How does an antibody grip a surface that mixes acidic side chains, exposed tryptophans and open stretches of backbone? Each calls for a different chemical partner, and this site on a bacterial endonuclease presents all three. Every structure and binding effect described here is computed rather than measured.

Target sequence: MNKGYVYFLTNYRRTPIYIGVTNNIHSRVWKHKLGEGSLFTSKYKLTILIYAEEYDTISDAIAREKQLKNWHKQWKWNLVKQNNPTLEDWYDTLRGW

Starting antibody Fv: VH: EVQLVQSGAEVKKPGSSVKVSCKASGYTFTRSFIHWVRQAPGQGLEWIGEIYAYRGRTNYNQKFKDRATLTVDKSTSTAYMELSSLRSEDTAVYYCARQPLIQSPKETSDIWGQGTLVTVSS VL: DIQMTQSPSSVSASVGDRVTITCKASQGDQYYLAWYQQKPGKSPKLLIYAAGILQSGVPSRFSDSGSGTDFTLTISSLQPEDFATYFCQQHYNGTVTFGGGTKVEIK

Computed backbone of the complex, before any changes:
Amino acid sequence: MNKGYVYFLTNYRRTPIYIGVTNNIHSRVWKHKLGEGSLFTSKYKLTILIYAEEYDTISDAIAREKQLKNWHKQWKWNLVKQNNPTLEDWYDTLRGW
Amino acid sequence: EVQLVQSGAEVKKPGSSVKVSCKASGYTFTRSFIHWVRQAPGQGLEWIGEIYAYRGRTNYNQKFKDRATLTVDKSTSTAYMELSSLRSEDTAVYYCARQPLIQSPKETSDIWGQGTLVTVSS
Amino acid sequence: DIQMTQSPSSVSASVGDRVTITCKASQGDQYYLAWYQQKPGKSPKLLIYAAGILQSGVPSRFSDSGSGTDFTLTISSLQPEDFATYFCQQHYNGTVTFGGGTKVEIK
Repeated sequence: MNKGYVYFLTNYRRTPIYIGVTNNIHSRVWKHKLGEGSLFTSKYKLTILIYAEEYDTISDAIAREKQLKNWHKQWKWNLVKQNNPTLEDWYDTLRGW
Repeated sequence: EVQLVQSGAEVKKPGSSVKVSCKASGYTFTRSFIHWVRQAPGQGLEWIGEIYAYRGRTNYNQKFKDRATLTVDKSTSTAYMELSSLRSEDTAVYYCARQPLIQSPKETSDIWGQGTLVTVSS
Repeated sequence: DIQMTQSPSSVSASVGDRVTITCKASQGDQYYLAWYQQKPGKSPKLLIYAAGILQSGVPSRFSDSGSGTDFTLTISSLQPEDFATYFCQQHYNGTVTFGGGTKVEIK
């Protein structure tokens, strides 16, 4: 399966949104949790997965990521809270328990 | 195949309570929210609340917060909706519906139970 | 309370007609509106969910438009299986609200 994922990270206080794209969401978010993501996400401890979308291809996910990065900050938070109103970390559900 | 199967129809007296079950199969139950929605005869849809199946956290329509209780049993992949202090205007078909955490165009993201008729009559 | 005003309440139409249904939210800056189809005695079926994404298996003749508080669902060429009741749904400020419904009837 050649799926692409757009994912949103935040810090423990739930104050910023970081948007990333990957073809392996479980592994990628784990790297963020280890501080091995990006310089920015490592510095600001953006490790909490609060939202994600799945697409048939990584190209579709990249197009969505570009669209979402152009959104107003409030619209990004509205999208997250519509789908995750308690801002729970979804990471543990990705492990296929 | 993904399914939500609800408990059978119930007839209740005013002032009593009802508990409707919603058993999920064909997907990972904890990777979803379960919504509860009702539809009075000949009327539209009314949202009661939602529950995050993994942690059991709830979010209620304010109209129902004092009378509705949503729970899950992860071991049986079953969600429950209990409505107390029943009145005749609570007569409706009660539905459960799945909202997956991660949206996918190929995976069916809209699965509803078959509905449970609850009739409240004196 | 947030109200969803859906119009018309019913429409009588023939196969091949273009049908447009509107929903207006009483408040909120809504980017996400979902549309459902319901046939008599059946559970609602999602057609379009947040961000205008068409559900798998839903024909391309269904489309939506709008943002903010005003939204439309369009059926470009009505088919026999499209005679049903349609509902809009928004999720705003922690609350899910449905429109009152639009019954699409055969003429």

Binder residues are marked HC (heavy chain) or LC (light chain), and unmarked residues belong to the target. Numbering is sequential along each chain. The starting design is the first running best, and substitutions carry forward only when a variant replaces it.

## Variant 1

Problem: LC His91 rests against Gln82 and hydrogen-bonds to its backbone. Does LC H91R do anything to binding at all?

Solution: Yes, it greatly strengthens predicted binding, and the variant becomes the running best. Arginine keeps the Gln82 contacts, bonds to the Lys81 backbone and reaches Pro85. Its length and multiple donors probably suit these neighboring carbonyls.

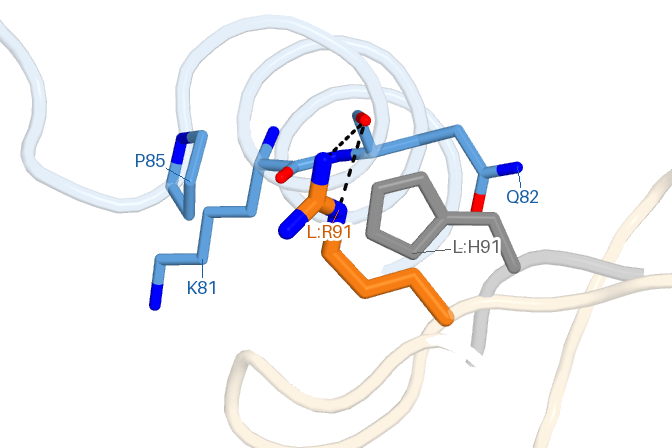
LC H91R beside Lys81, Gln82 and Pro85, with the old side chain gray, the new one orange and the target blue. These views use one predicted model apiece and draw its polar contacts as dashes; the text goes by what most predictions agree on, which may be fewer bonds.

## Variant 2

Problem: HC Glu107 has no lasting target contact. Would HC E107K disrupt binding?

Solution: No, modelled binding looks undisturbed, and the running best stays. Lysine forms a salt bridge with Asp56 but approaches the positive Lys3, so attraction and repulsion may cancel.

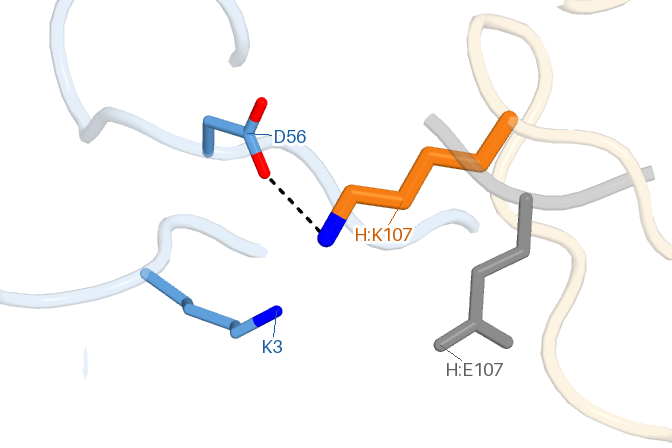
HC E107K with Lys3 and Asp56.

## Variant 3

Problem: HC Arg31 bonds to the backbone of Thr93 and Arg95 and lies against Thr93 and Trp97. LC Gly94 grazes Pro85. True or false: the HC R31Y, LC G94A variant binds less tightly than the running best.

Solution: True, it is predicted to bind far less tightly. Tyrosine retains only the Thr93 packing, while alanine still grazes Pro85. The lost backbone bonds are the likelier cause, though neither substitution is tested alone.

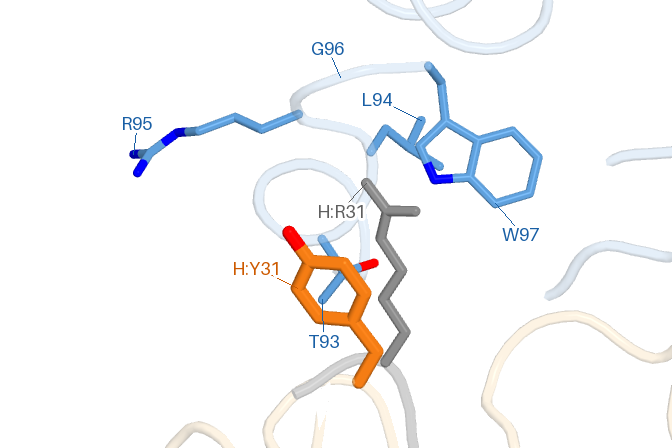
HC R31Y along the stretch from Thr93 to Trp97.

## Variant 4

Problem: HC Pro105 sits against Tyr55. Does HC P105F weaken or strengthen the association?

Solution: It does neither in the model, and proline stays. Phenylalanine touches Glu53 as well as Tyr55, but HC Gln103 loses its backbone bond to Ala52, possibly an even trade.

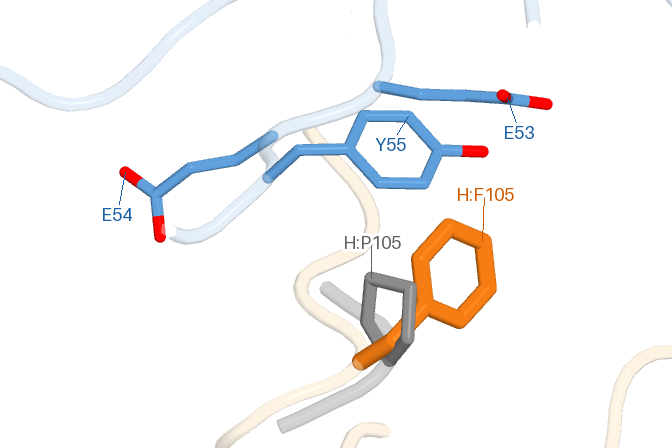
HC P105F with Glu53, Glu54 and Tyr55.

## Variant 5

Problem: HC Leu101 contacts Trp90 and Thr93, and HC Gln103 pairs backbone to backbone with Ala52 and Glu54. What happens to affinity when HC L101Y and HC Q103A are introduced?

Solution: Predicted affinity falls sharply. Both positions keep those contacts, so the cause is unclear. Elsewhere, HC Glu50 loses Pro85 and HC Tyr54 loses Thr93, perhaps because the altered side-chain sizes shift the fit.

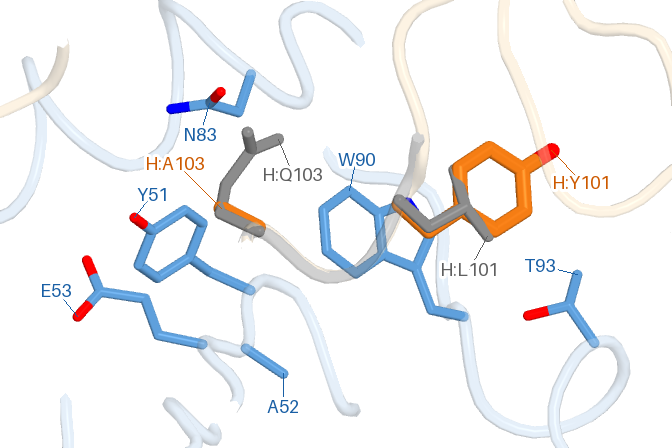
HC L101Y and HC Q103A amid Ala52, Asn83, Trp90 and Thr93.

## Variant 6

Problem: HC Arg31 holds Thr93, Arg95 and Trp97, while HC Gln103 pairs with Ala52 and Glu54. Do HC R31H and HC Q103P affect binding at all?

Solution: Yes, they weaken it in the prediction. Histidine keeps only Thr93. Proline, which has no backbone NH, loses the Ala52 bond but keeps Glu54 and touches Tyr51. Either substitution could be responsible.

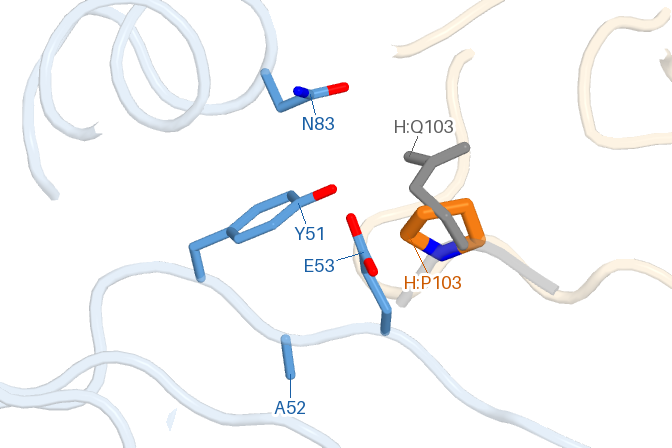
HC Q103P with Tyr51, Ala52, Glu53 and Asn83.

## Variant 7

Problem: LC Ile53 only brushes Tyr55, whereas HC Arg31 bonds to Thr93 and Arg95. Would HC R31S with LC I53R disrupt binding?

Solution: Yes, computed binding is weaker. LC Arg53 gains a Glu53 salt bridge, a bond to the Glu54 backbone and packing against Tyr55, but serine scarcely reaches Thr93. The loss at HC 31 seems to outweigh those gains.

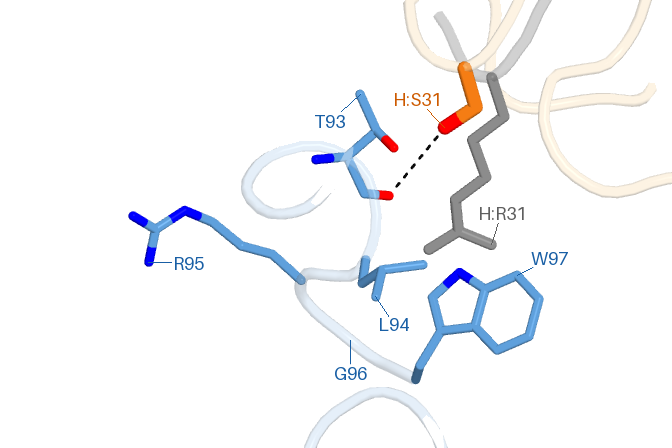
HC R31S with Thr93, Arg95 and Trp97.

## Variant 8

Problem: HC Arg55 forms salt bridges with Glu88 and Asp92, and LC Ile53 skims Tyr55. True or false: the HC R55H, LC I53K variant binds less tightly than the running best.

Solution: True, it is expected to bind less tightly. Histidine offers just a hydrogen bond to Glu88, and lysine lies against Tyr55 without pairing its charge. A mostly neutral histidine probably serves the acidic pair less well than arginine.

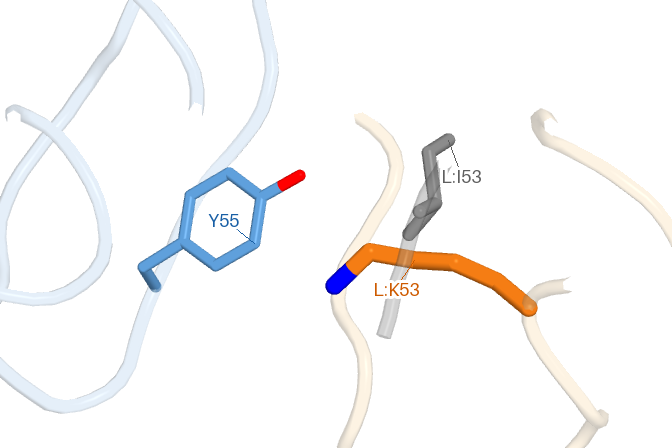
LC I53K beside Tyr55, with the old binder laid onto the new pose.

## Variant 9

Problem: HC Tyr52 contacts Glu88 and Thr93. HC Ile102 nestles among Tyr5, Trp97 and the strand from Ala52 to Glu54. Do HC Y52I and HC I102V weaken or strengthen the association?

Solution: They weaken the modelled association. Isoleucine only grazes Glu88 and Trp90, and valine no longer reaches Tyr5. Both smaller side chains plausibly loosen the packing, in unknown shares.

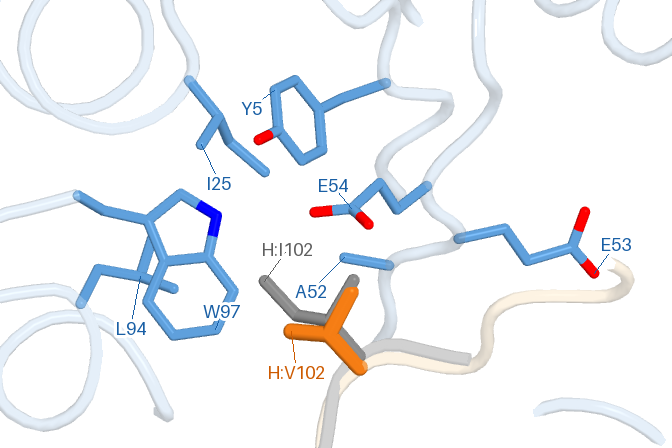
HC I102V among Tyr5, Ala52, Glu53, Glu54 and Trp97.

## Variant 10

Problem: HC Phe33 leans on Trp90, and HC Lys106 on Asp56. What happens to affinity with HC F33Y and HC K106S?

Solution: Predicted affinity rises, and both substitutions join the running best. Tyrosine keeps the ring packing and adds hydrogen bonds to Asn84 and Trp90, while serine bonds to Asp56. Either new hydroxyl, or both, may supply the gain.

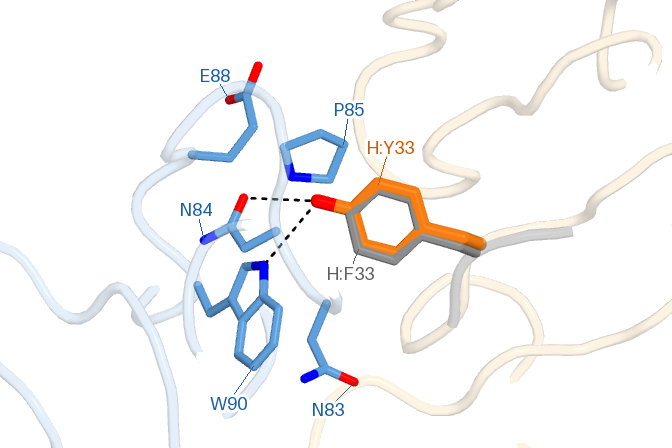
HC F33Y with Asn84, Pro85 and Trp90.

## Variant 11

Problem: HC Glu107 now grazes Lys3, and LC Tyr31 lies against Trp71 and Trp75. Do HC E107K and LC Y31P do anything to binding?

Solution: Yes, they strengthen predicted binding, and both carry forward. Lysine pairs with Glu54, though still near Lys3. Proline keeps both tryptophan contacts, and LC Gln30 gains Asn78. Since HC E107K alone is neutral in variant 2, proline may help by shaping its loop, but the changed background leaves the credit uncertain.

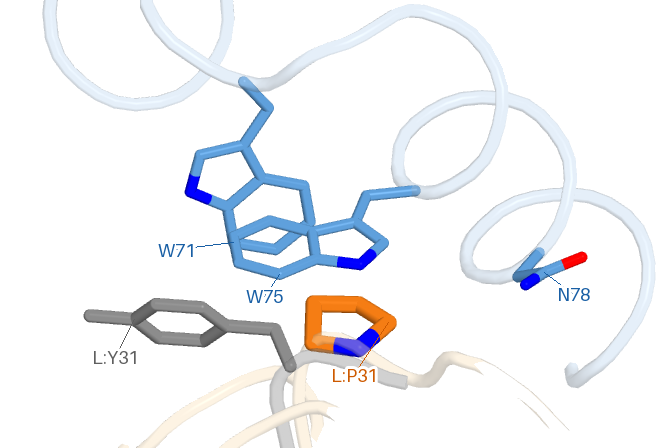
LC Y31P with Trp71, Trp75 and Asn78.

## Variant 12

Problem: HC Arg57 touches Thr86 and forms a salt bridge with Glu88. LC Asp29 lies against Trp75 and bonds to it and to Asn78. Would HC R57K with LC D29L disrupt binding?

Solution: Yes, binding is predicted to suffer. Lysine loses Glu88 despite conserving the charge, and leucine keeps only the backbone bond to Asn78. Either lost polar pairing could explain the decline.

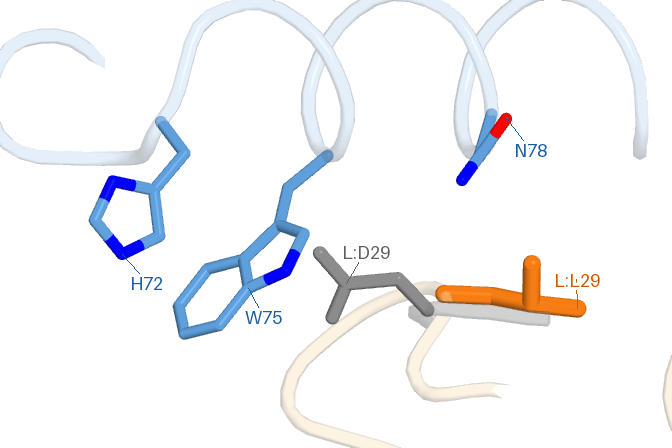
LC D29L with His72, Trp75 and Asn78.

## Variant 13

Problem: HC Tyr52 rests on Glu88, and HC Pro105 on Tyr55. True or false: the HC Y52V, HC P105G variant binds less tightly than the running best.

Solution: True, computed binding is much weaker. Valine makes no lasting contact, and glycine trades Tyr55 packing for a backbone bond to Glu54. Lost packing and a floppier loop are plausible causes, consistent with the tolerated HC P105F, which keeps Tyr55.

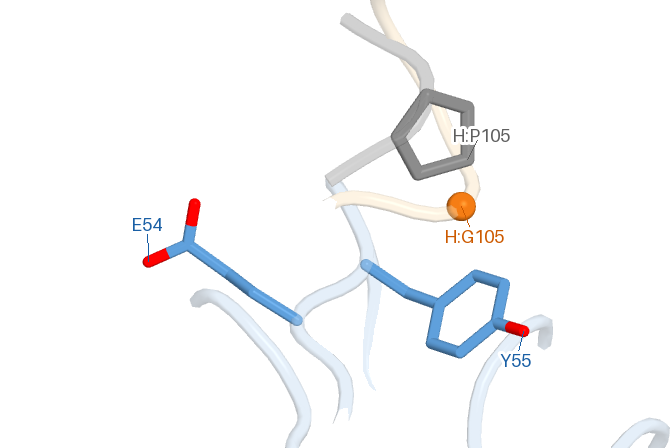
HC P105G with Glu54 and Tyr55.

## Variant 14

Problem: LC Tyr32 contacts Leu79, while LC Arg91 bonds to the Lys81 and Gln82 backbone and touches Pro85. Do LC Y32N and LC R91Y weaken or strengthen the association?

Solution: They greatly weaken it in the model. Asparagine leaves Leu79 and merely brushes Trp71, and the new tyrosine meets Gln82 without hydrogen bonds. Bulk apparently cannot replace arginine's donors, although losing Leu79 may also matter.

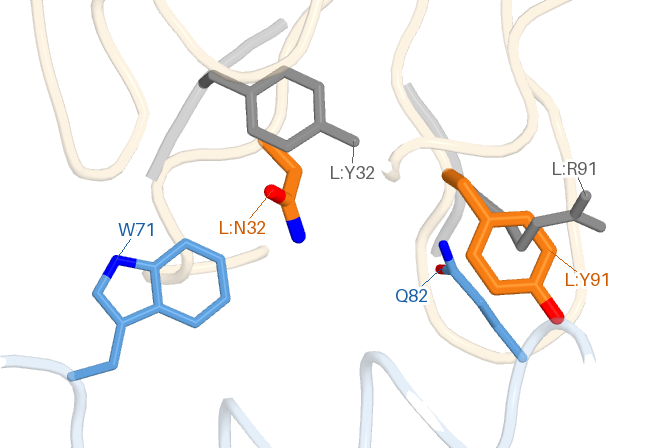
LC R91Y and LC Y32N with Trp71 and Gln82, the old binder laid onto the new pose.

## Variant 15

Problem: HC Leu101 lies against Trp90 and Thr93, and LC Arg91 engages Lys81, Gln82 and Pro85. What happens to affinity with HC L101V and LC R91S?

Solution: Predicted affinity drops steeply. Valine loses Thr93, and serine retains only packing against Gln82. Variant 1 suggests that the missing arginine bonds matter, but the shorter valine may contribute.

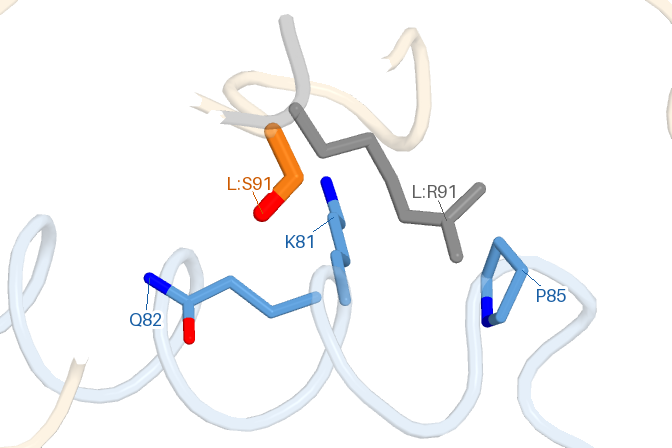
LC R91S with Lys81, Gln82 and Pro85.

## What the target wants

The best design is variant 11, which carries HC F33Y, HC K106S, HC E107K, LC Y31P and LC H91R. It is predicted to bind far better than the start, with a confidently modelled interface.

Final sequence: VH: EVQLVQSGAEVKKPGSSVKVSCKASGYTFTRSYIHWVRQAPGQGLEWIGEIYAYRGRTNYNQKFKDRATLTVDKSTSTAYMELSSLRSEDTAVYYCARQPLIQSPSKTSDIWGQGTLVTVSS VL: DIQMTQSPSSVSASVGDRVTITCKASQGDQPYLAWYQQKPGKSPKLLIYAAGILQSGVPSRFSDSGSGTDFTLTISSLQPEDFATYFCQQRYNGTVTFGGGTKVEIK

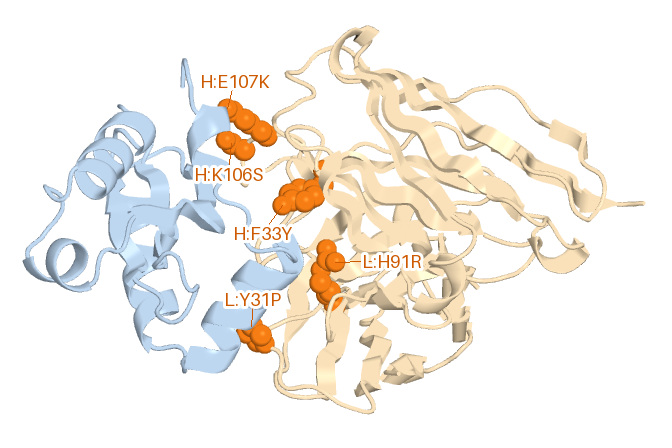
The final complex, with the target pale blue, the binder pale orange and side chains that differ from the start as orange spheres.

The predictions favor long hydrogen-bond donors facing exposed target backbone. Arginine at LC 91, against Lys81 and Gln82, is the only gain isolated by a single substitution. Arginine at HC 31 appears to serve Thr93 and Arg95 similarly, and arginines at HC 55 and HC 57 suit the acidic patch around Glu88.

Paired substitutions suggest, less certainly, tyrosines at HC 33, HC 52 and LC 32, and closely fitted aliphatic side chains: leucine at HC 101 and isoleucine at HC 102, next to the backbone pairing of HC Gln103 with Glu54. The favored design also places LC Asp29 and LC Pro31 against Trp75, and HC Ser106 and HC Lys107 against Asp56 and Glu54, respectively.

The predictions argue against replacing those arginines, even with histidine or lysine, and against shrinking the packing residues. Extra contacts or salt bridges alone promise little, and are best sought where the backbone bonds and close packing can stay intact.